The target is an RGS domain-containing protein from the northern krill, Meganyctiphanes norvegica, and the sequence shown may be a single domain of it.

Target sequence: MVSKEQRQKWKSSVSSLLNDPFGLQTFREFLEKRKDEAKVQVVLNCIDFYEECEHHKKLKTVEELSNSGKSIYSTYLEELADKEIPAIGESRNESRKVGEKLENQDLPKKDLETLFNGAQENVCQFISDGGTHQAFCRQLNVGNTSVCTLH

Starting binder, a 67-residue minibinder: MDKEEAINLFKTLIYLEELKEKLRAEIPKSDDENAKELRKRIRYLDEFIYRYKRRLEKAIEKIEKEQ

Structure prediction before any mutation:
């Protein structure tokens, strides 16, 4: 059951939605049900990226962070990556610089932890621009009404 | 056969081109600061569209080679 307070938080921004693991999963499920829209797969890749970045930040060692970072980069950010995302606001140089930082064995733990923060912000902007968050918010209003009547 | 991949790439390209046009249509309605930001987002979308077009080209070439 999604509370009114939680729904209001999710509506406030894409980042508020994706920073809540329950919100992220609920939004993913909403998108998966919209099979006739061409945009669904690229947005689902963005959600996967965001989720992996949040797990990345919780890792404890430089070795774990380096391995996780390389996996995220090769999957989502490297040119022609299998699940390449449109990190809007990111230039070719910015993506390449992330890859170069991952090859730097002297990179501090703090820098490894925050490596993808800019890309996460860009993902949120991309989703906001595309209108899928707005569509999700409209569906939350319908579900809110239905859930409230079952109180 | 990679026909499903090529179809998904093509559908994604259509979406991205439509998104770009939606952002472009907002430019004349925006103040100078917002218009500058919109043009920046469009440029980055163009870079991504270019890479997806390359991926689609490769998928088509693979299909043609197999036939």
């Amino acid at each position: 059951m999604v509370s009114k307070e939680q729904r209001q938080k999710w509506k406030s921004s894409v980042s508020s939605l994706l920073n809540d693991p329950f919100g992220l999963q609920t939004f993913r499920e909403f998108l998966e049900k919209r099979k006739d829209e061409a945009k669904v797969q690229v947005v689902l890749n963005c959600i996967d990226f965001y989720e992996e970045c949040e797990h990345h930040k919780k890792l404890k060692t430089v070795e774990e962070l380096s391995n996780s970072g390389k996996s995220i980069y090769s999957t989502y950010l490297e040119e022609l990556a299998d699940k390449e995302i449109p990190a809007i606001g990111e230039s070719r140089n910015e993506s390449r610089k992330v890859g170069e930082k991952l090859e730097n064995q002297d990179l501090p733990k703090k820098d490894l932890e925050t490596l993808f923060n800019g890309a996460q912000e860009n993902v949120c902007q991309f989703i906001s621009d595309g209108g899928t968050h707005q569509a999700f918010c409209r569906q939350l209003n319908v579900g809110n009404t239905s859930v409230c009547t079952l109180h | 056969m990679d026909k499903e991949e090529a179809i998904n790439l093509f559908k994604t390209l259509i979406y991205l081109e439509e998104l770009k046009e939606k952002l472009r249509a907002e430019i004349p309605k925006s103040d100078d600061e917002n218009a500058k930001e919109l043009r920046k987002r469009i440029r980055y979308l163009d870079e991504f569209i270019y890479r997806y077009k390359r991926r689609l080209e490769k998928a088509i070439e693979k299909i043609e080679k197999e036939q």

The target's site combines helical surfaces around Val42, Phe126 and Asp129 with a loop running from Glu79 to Gly89. The binder meets it with two helices. All structures and binding outcomes here are computed rather than measured. Each variant is built on the current lead, the best design so far, and compared with it.

How does Tyr15His/Leu23Gln compare with the starting design in affinity for the target?

Prediction: It falls short. On the binder's first helix, Tyr15 rests against the target's Lys39, Val42 and Phe126, while Leu23 only grazes Asp129. The variant cannot be placed reliably, so its contacts are unknown. A smaller, more polar histidine may cover this largely nonpolar patch less well.

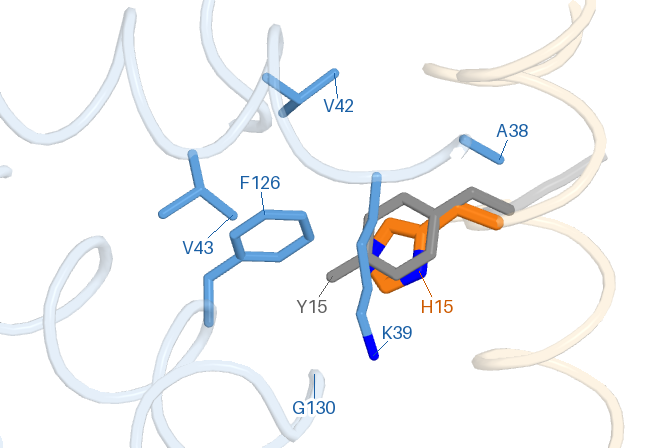
Tyr15His near the target's Lys39, Val42 and Phe126, with the old side chain gray, the new one orange and target residues blue. Only one of the repeated predictions is pictured each time, with dashes for its possible hydrogen bonds; only those that persist from model to model count as bonds in the text.

Does Tyr15Arg/Tyr52Val help or harm binding?

Prediction: It harms it. Arginine would bring a positive charge near the target's Lys39, and valine on the second helix lacks the hydroxyl with which Tyr52 can hydrogen-bond to the backbone of the target's Glu84. Either could matter, though no dependable pose emerges to show it.

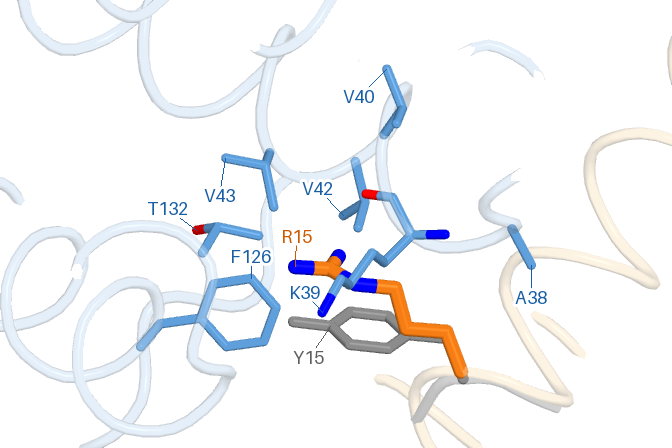
Tyr15Arg, laid onto the earlier design's pose, near the target's Lys39, Val42 and Phe126.

Would Glu47Asp/Phe48Val help or hurt the interaction?

Prediction: It would hurt. On the second helix, Glu47 only brushes the target's Ser91 and Arg92, but Phe48 lies against Val42, Glu84, Ile85 and Pro86. Valine is probably too short to span that surface, although the variant's position on the target is uncertain.

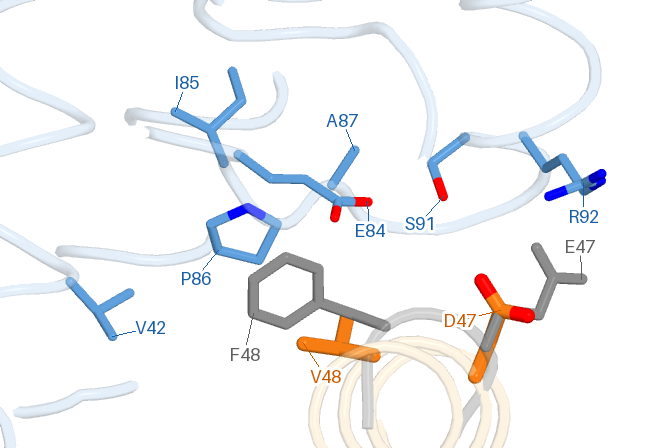
Phe48Val and Glu47Asp with the target's Val42, Ile85, Pro86 and Arg92.

True or false: Arg41Phe/Glu47Arg changes binding very little?

Prediction: False; binding deteriorates. The binder's Arg41, on the second helix, lies against the target's Gln125 and forms a salt bridge with Asp129, which phenylalanine cannot do. Arginine at 47 could also repel the target's Arg92. Both explanations are tentative without a trustworthy pose.

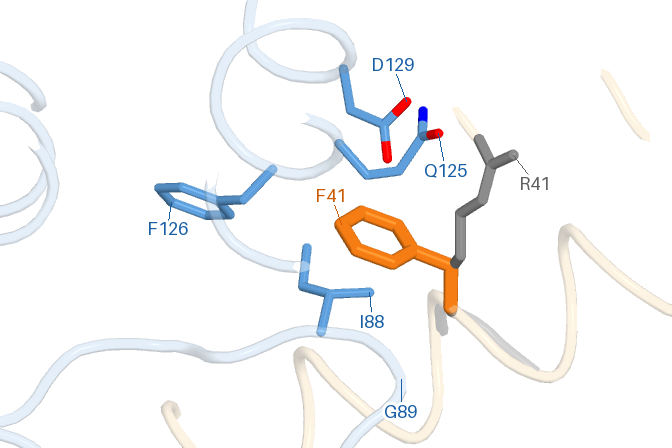
Arg41Phe, laid onto the earlier design's pose, near the target's Gln125 and Asp129.

Does Lys40Asp/Tyr44Gly make the binder less effective?

Prediction: No, far more effective. On the second helix, Tyr44 lies along the target from Ile88 to Ser91, whereas glycine only skims Ala87, Ile88 and Arg92. Asp40 settles against the target's Gly89, which lysine hardly reaches. New salt bridges also join the binder's Glu47 to Arg92 and its Arg51 to Glu79.

Removing the ring may let the helix sit better against the loop, and aspartate may suit the neighborhood of the target's Arg92, but their contributions cannot be separated. Both changes are carried forward in the new lead.

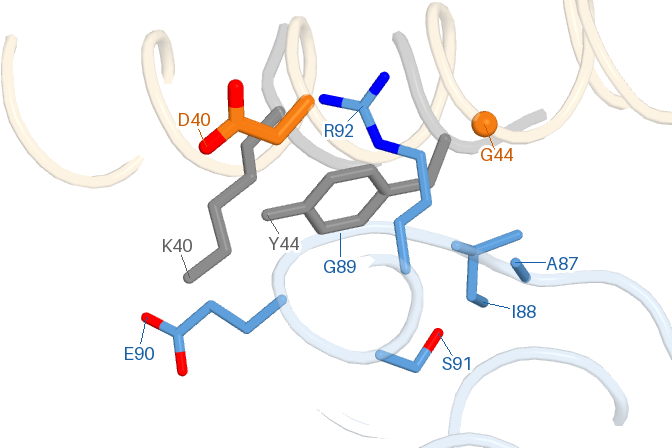
Tyr44Gly and Lys40Asp beside the target's stretch from Ala87 to Arg92.

How does Tyr15Trp/Leu19Thr compare with the current lead in affinity?

Prediction: It outperforms the lead. Trp15 keeps tyrosine's contacts with the target's Lys39, Val42, Val43, Phe126 and Gly130, and adds a hydrogen bond to the Gly130 backbone. A turn along the helix, Thr19 retains Asp129 but gives up leucine's contacts with Phe126 and Gly130. The binder's Thr12 also slips away from Val42.

Tryptophan offers a broad face and a ring NH donor, and the smaller threonine may make room for it. Both changes join the lead.

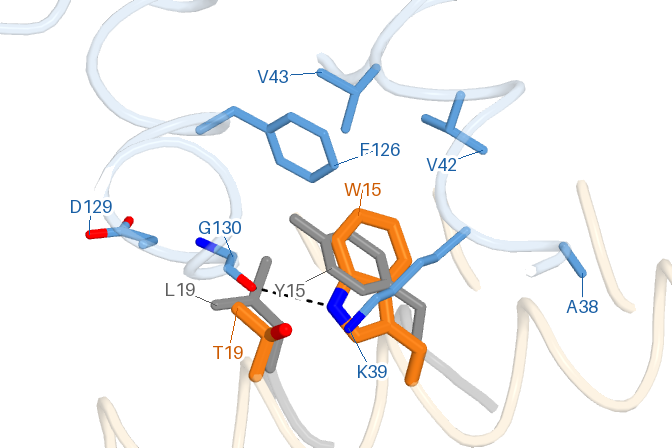
Tyr15Trp and Leu19Thr with the target's Val42, Phe126, Asp129 and Gly130.

Does Leu16Phe/Phe48Leu help or harm binding?

Prediction: It harms it greatly. Phe16, on the first helix, meets the target's Phe126 just as leucine does. Leu48 keeps Pro86 and reaches Phe126, but loses Val42, Glu84 and Ile85. That reduced coverage is a plausible cause, although the larger ring at 16 may also fit poorly.

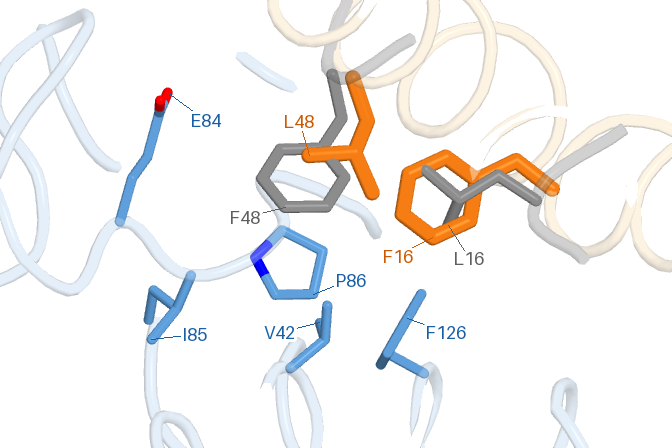
Phe48Leu and Leu16Phe with the target's Val42, Ile85, Pro86 and Phe126.

Would Leu16Val/Arg41His help or hurt the interaction?

Prediction: It would hurt badly. In the lead, Leu16 touches the target's Phe126, and Arg41 lies along Ile88 and Gln125 while pairing with Asp129. Both replacements are shorter and histidine is mostly uncharged, so both contacts may suffer. The modelled complex is too uncertain to confirm this.

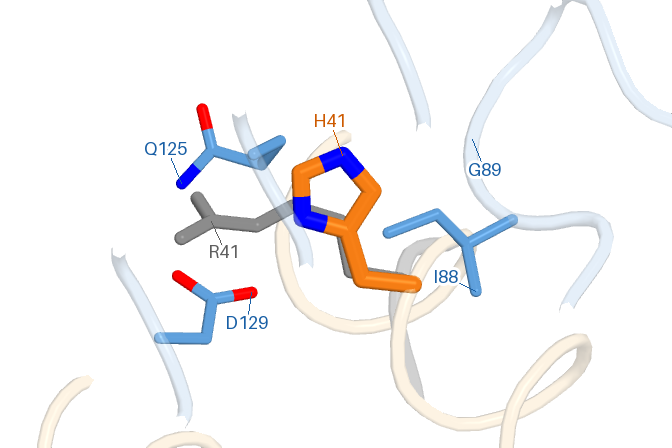
Arg41His near the target's Ile88, Gln125 and Asp129.

True or false: Arg41Tyr/Lys58Ala changes binding very little?

Prediction: False; binding deteriorates sharply. Lys58, late in the second helix, scarcely reaches the target's Leu80, so suspicion falls mainly on Tyr41, which has no positive charge to offer Asp129. This variant also lacks a reliable pose.

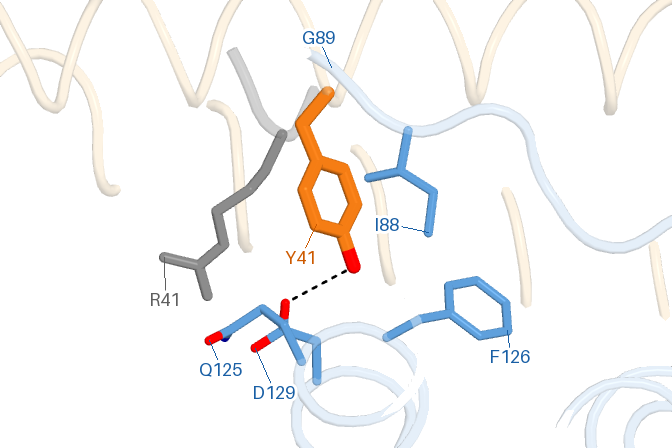
Arg41Tyr near the target's Gln125, Phe126 and Asp129.

Does Leu45Arg/Phe48Met make the binder less effective?

Prediction: Yes, less effective. Arg45, on the second helix, keeps leucine's contact with the target's Phe126 and adds a hydrogen bond to its backbone. Met48 holds Ile85 and Pro86 but loses Val42 and Glu84.

Elsewhere, the binder's Tyr52 gains Val42 and Arg51 bonds to the Leu77 backbone, while Trp15 loses Val43, Asp40 loses Gly89 and Thr19 shifts from Asp129 to Gly130. The new bonds may not repay the loss of a ring and the placing of a charge among nonpolar groups.

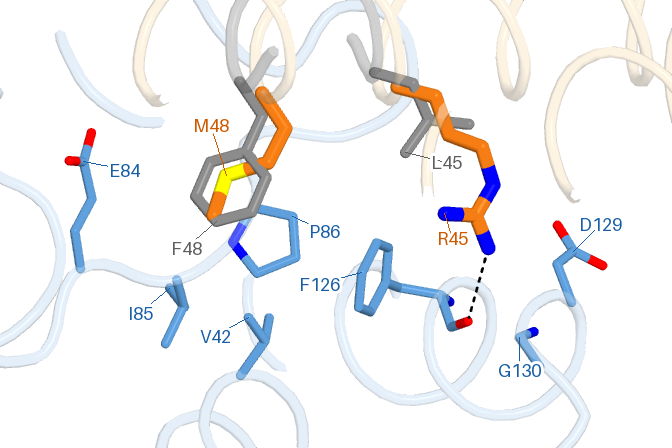
Phe48Met and Leu45Arg with the target's Val42, Ile85, Pro86 and Phe126.

How does Leu16Tyr/Glu47Gln compare with the current lead in affinity?

Prediction: It falls far short. Tyr16 keeps the target's Phe126 and adds Val42, but the binder's Trp15 loses Val42 and Asp40 loses Gly89. Glu47, which in this lead only grazes the target's Arg96, becomes a glutamine lying against Arg92, and the binder's Arg54 gains a salt bridge with Glu79. The bulkier tyrosine may disturb its neighbor Trp15, though the contacts do not fully explain so large a drop.

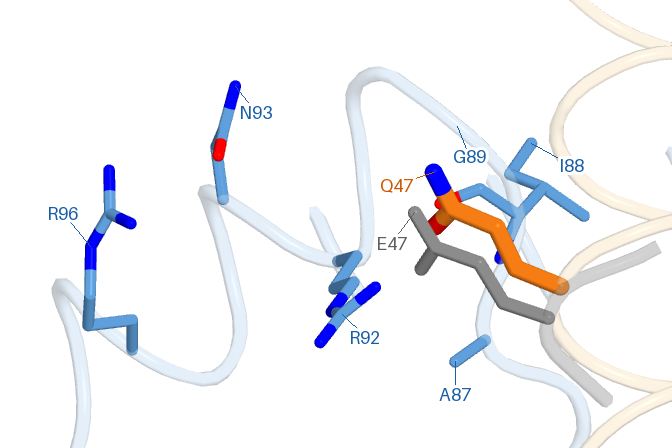
Glu47Gln near the target's Arg92 and Arg96.

Does Arg43Phe/Glu47Met help or harm binding?

Prediction: Neither, really. On the second helix, Arg43 has no lasting contact with the target, while phenylalanine rests against Arg92. Met47 gives up glutamate's faint touch on Arg96. These positions seem peripheral, and a charge at 47 appears dispensable in this pairing. The lead is unchanged.

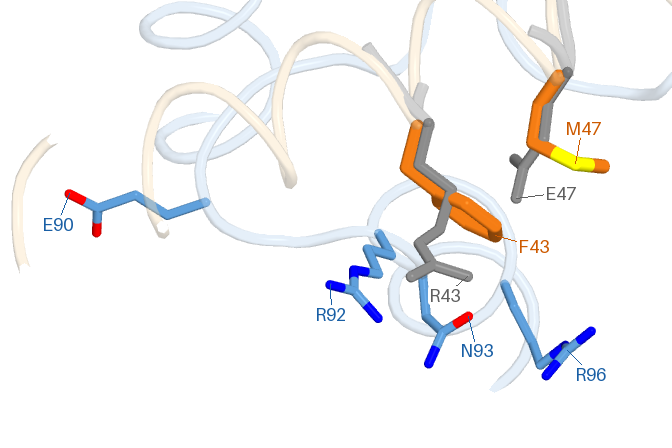
Arg43Phe and Glu47Met near the target's Arg92 and Arg96.

Would Thr12Ile/Arg39Glu help or hurt the interaction?

Prediction: It would help. On the first helix, Thr12 only brushes the target's Ala38, Lys39 and Val42, whereas isoleucine fits against Ala38 and Val42. The binder's position 39, on the second helix, makes no lasting contact before or after. The binder's Phe48 also gains Phe126, and Arg54 forms a salt bridge with Glu79.

A larger nonpolar side chain on a nonpolar patch is the likelier explanation, but a longer-range charge effect from Glu39 remains possible. Both changes enter the lead.

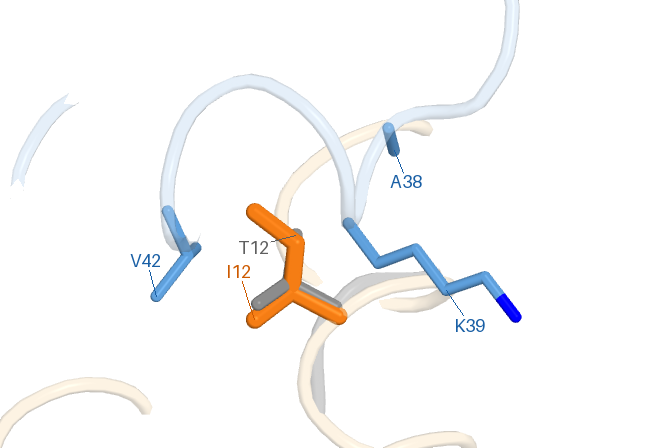
Thr12Ile with the target's Ala38, Lys39 and Val42.

True or false: Arg41Tyr/Tyr52Gln changes binding very little?

Prediction: False; binding deteriorates greatly. Tyr41 lies against the target's Ile88 and Gln125, but replaces the salt bridge to Asp129 with a hydrogen bond. Position 52 trades a faint contact with Val42 for one with Glu84. The binder's Thr19 and Leu23 both lose Asp129 and Trp15 loses Val43, although Arg55 gains a bond to the Leu80 backbone. A neutral donor seems a poor substitute for arginine here.

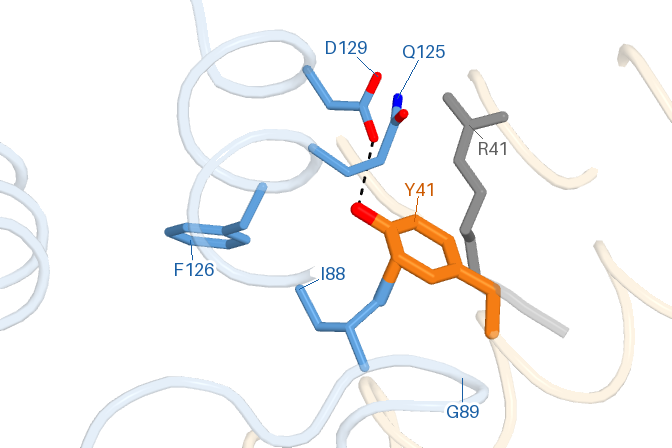
Arg41Tyr with the target's Ile88, Gln125 and Asp129.

Does Met1Ser/Arg43Glu make the binder less effective?

Prediction: No; it is about equally effective. The binder's first residue has no stable contact in either form. In this lead, Arg43 sits near the target's Arg92, and glutamate removes that pairing of like charges without forming a lasting contact. The binder's Arg51 also lies more closely against Glu84. Any repulsion was perhaps mild, and the lead stays as it is.

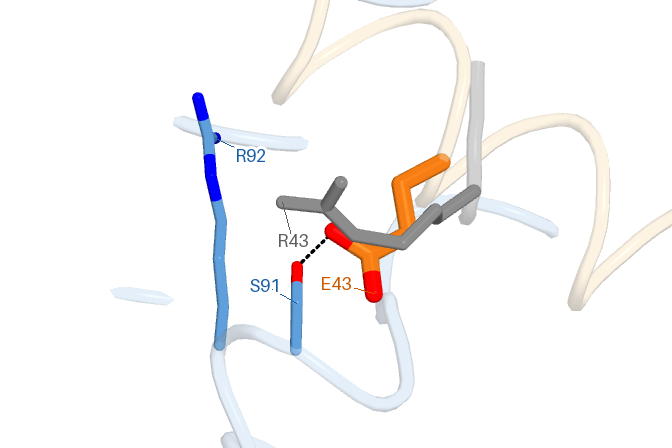
Arg43Glu near the target's Ser91 and Arg92.

How does Arg41Lys/Arg55Gln compare with the current lead in affinity?

Prediction: It falls far short. Lys41 preserves the contact with the target's Gln125 and the salt bridge to Asp129, and adds Ile88. On the second helix, Arg55 lies against Leu80, bonds to the Ala81 backbone and pairs with Glu84, and glutamine keeps none of this. The binder's Phe48 also loses Phe126. The loss at 55 is the more visible cause, but lysine is not thereby shown to be harmless.

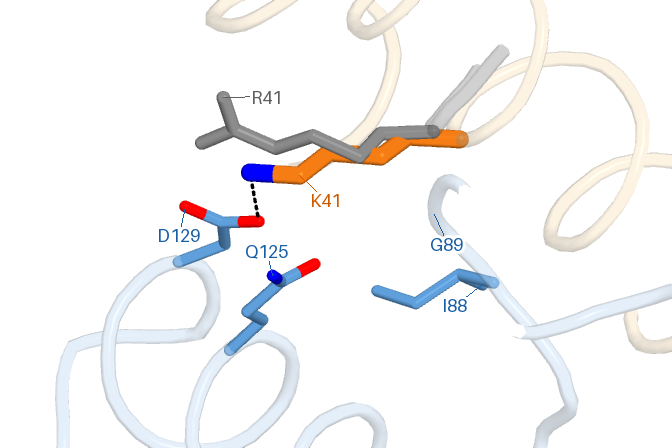
Arg41Lys with the target's Ile88, Gln125 and Asp129.

The best design overall carries Thr12Ile/Tyr15Trp/Leu19Thr/Arg39Glu/Lys40Asp/Tyr44Gly. It is predicted to bind far better than the starting design, with a confidently modelled interface.

Final sequence: MDKEEAINLFKILIWLEETKEKLRAEIPKSDDENAKELEDRIRGLDEFIYRYKRRLEKAIEKIEKEQ

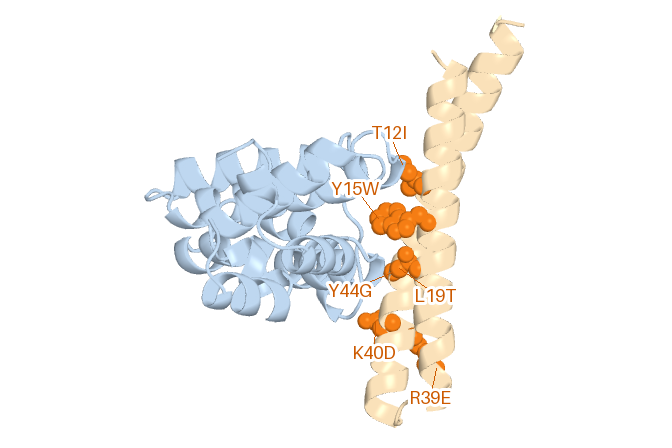
The whole final complex, with the target pale blue, the binder pale orange and side chains that differ from the start as orange spheres.

The predictions favor a nonpolar core, though the evidence for each position comes from paired changes. The binder's Ile12 covers the target's Ala38 and Val42, and a large aromatic, Trp15, spans Val42, Val43 and Phe126 while bonding to the Gly130 backbone. Leu16 and Leu45 meet the target's Phe126, and Phe48 links that surface to Ile85 and Pro86.

Around this core, the models favor long, positive side chains facing the target's acids: Arg41 for Asp129, Arg51 and Arg55 for Glu84, and Arg54 for Glu79. Near the target's Gly89 and Arg92, they prefer Gly44 with Asp40, which forms a salt bridge to Arg92 in the final complex. Binder positions 1 and 43 appear tolerant.

The predictions argue against shrinking the rings at binder positions 15 and 48, resizing Leu16, putting a charge at 45, restoring the Lys40 and Tyr44 pair, or removing the positive charge at 41 or 55.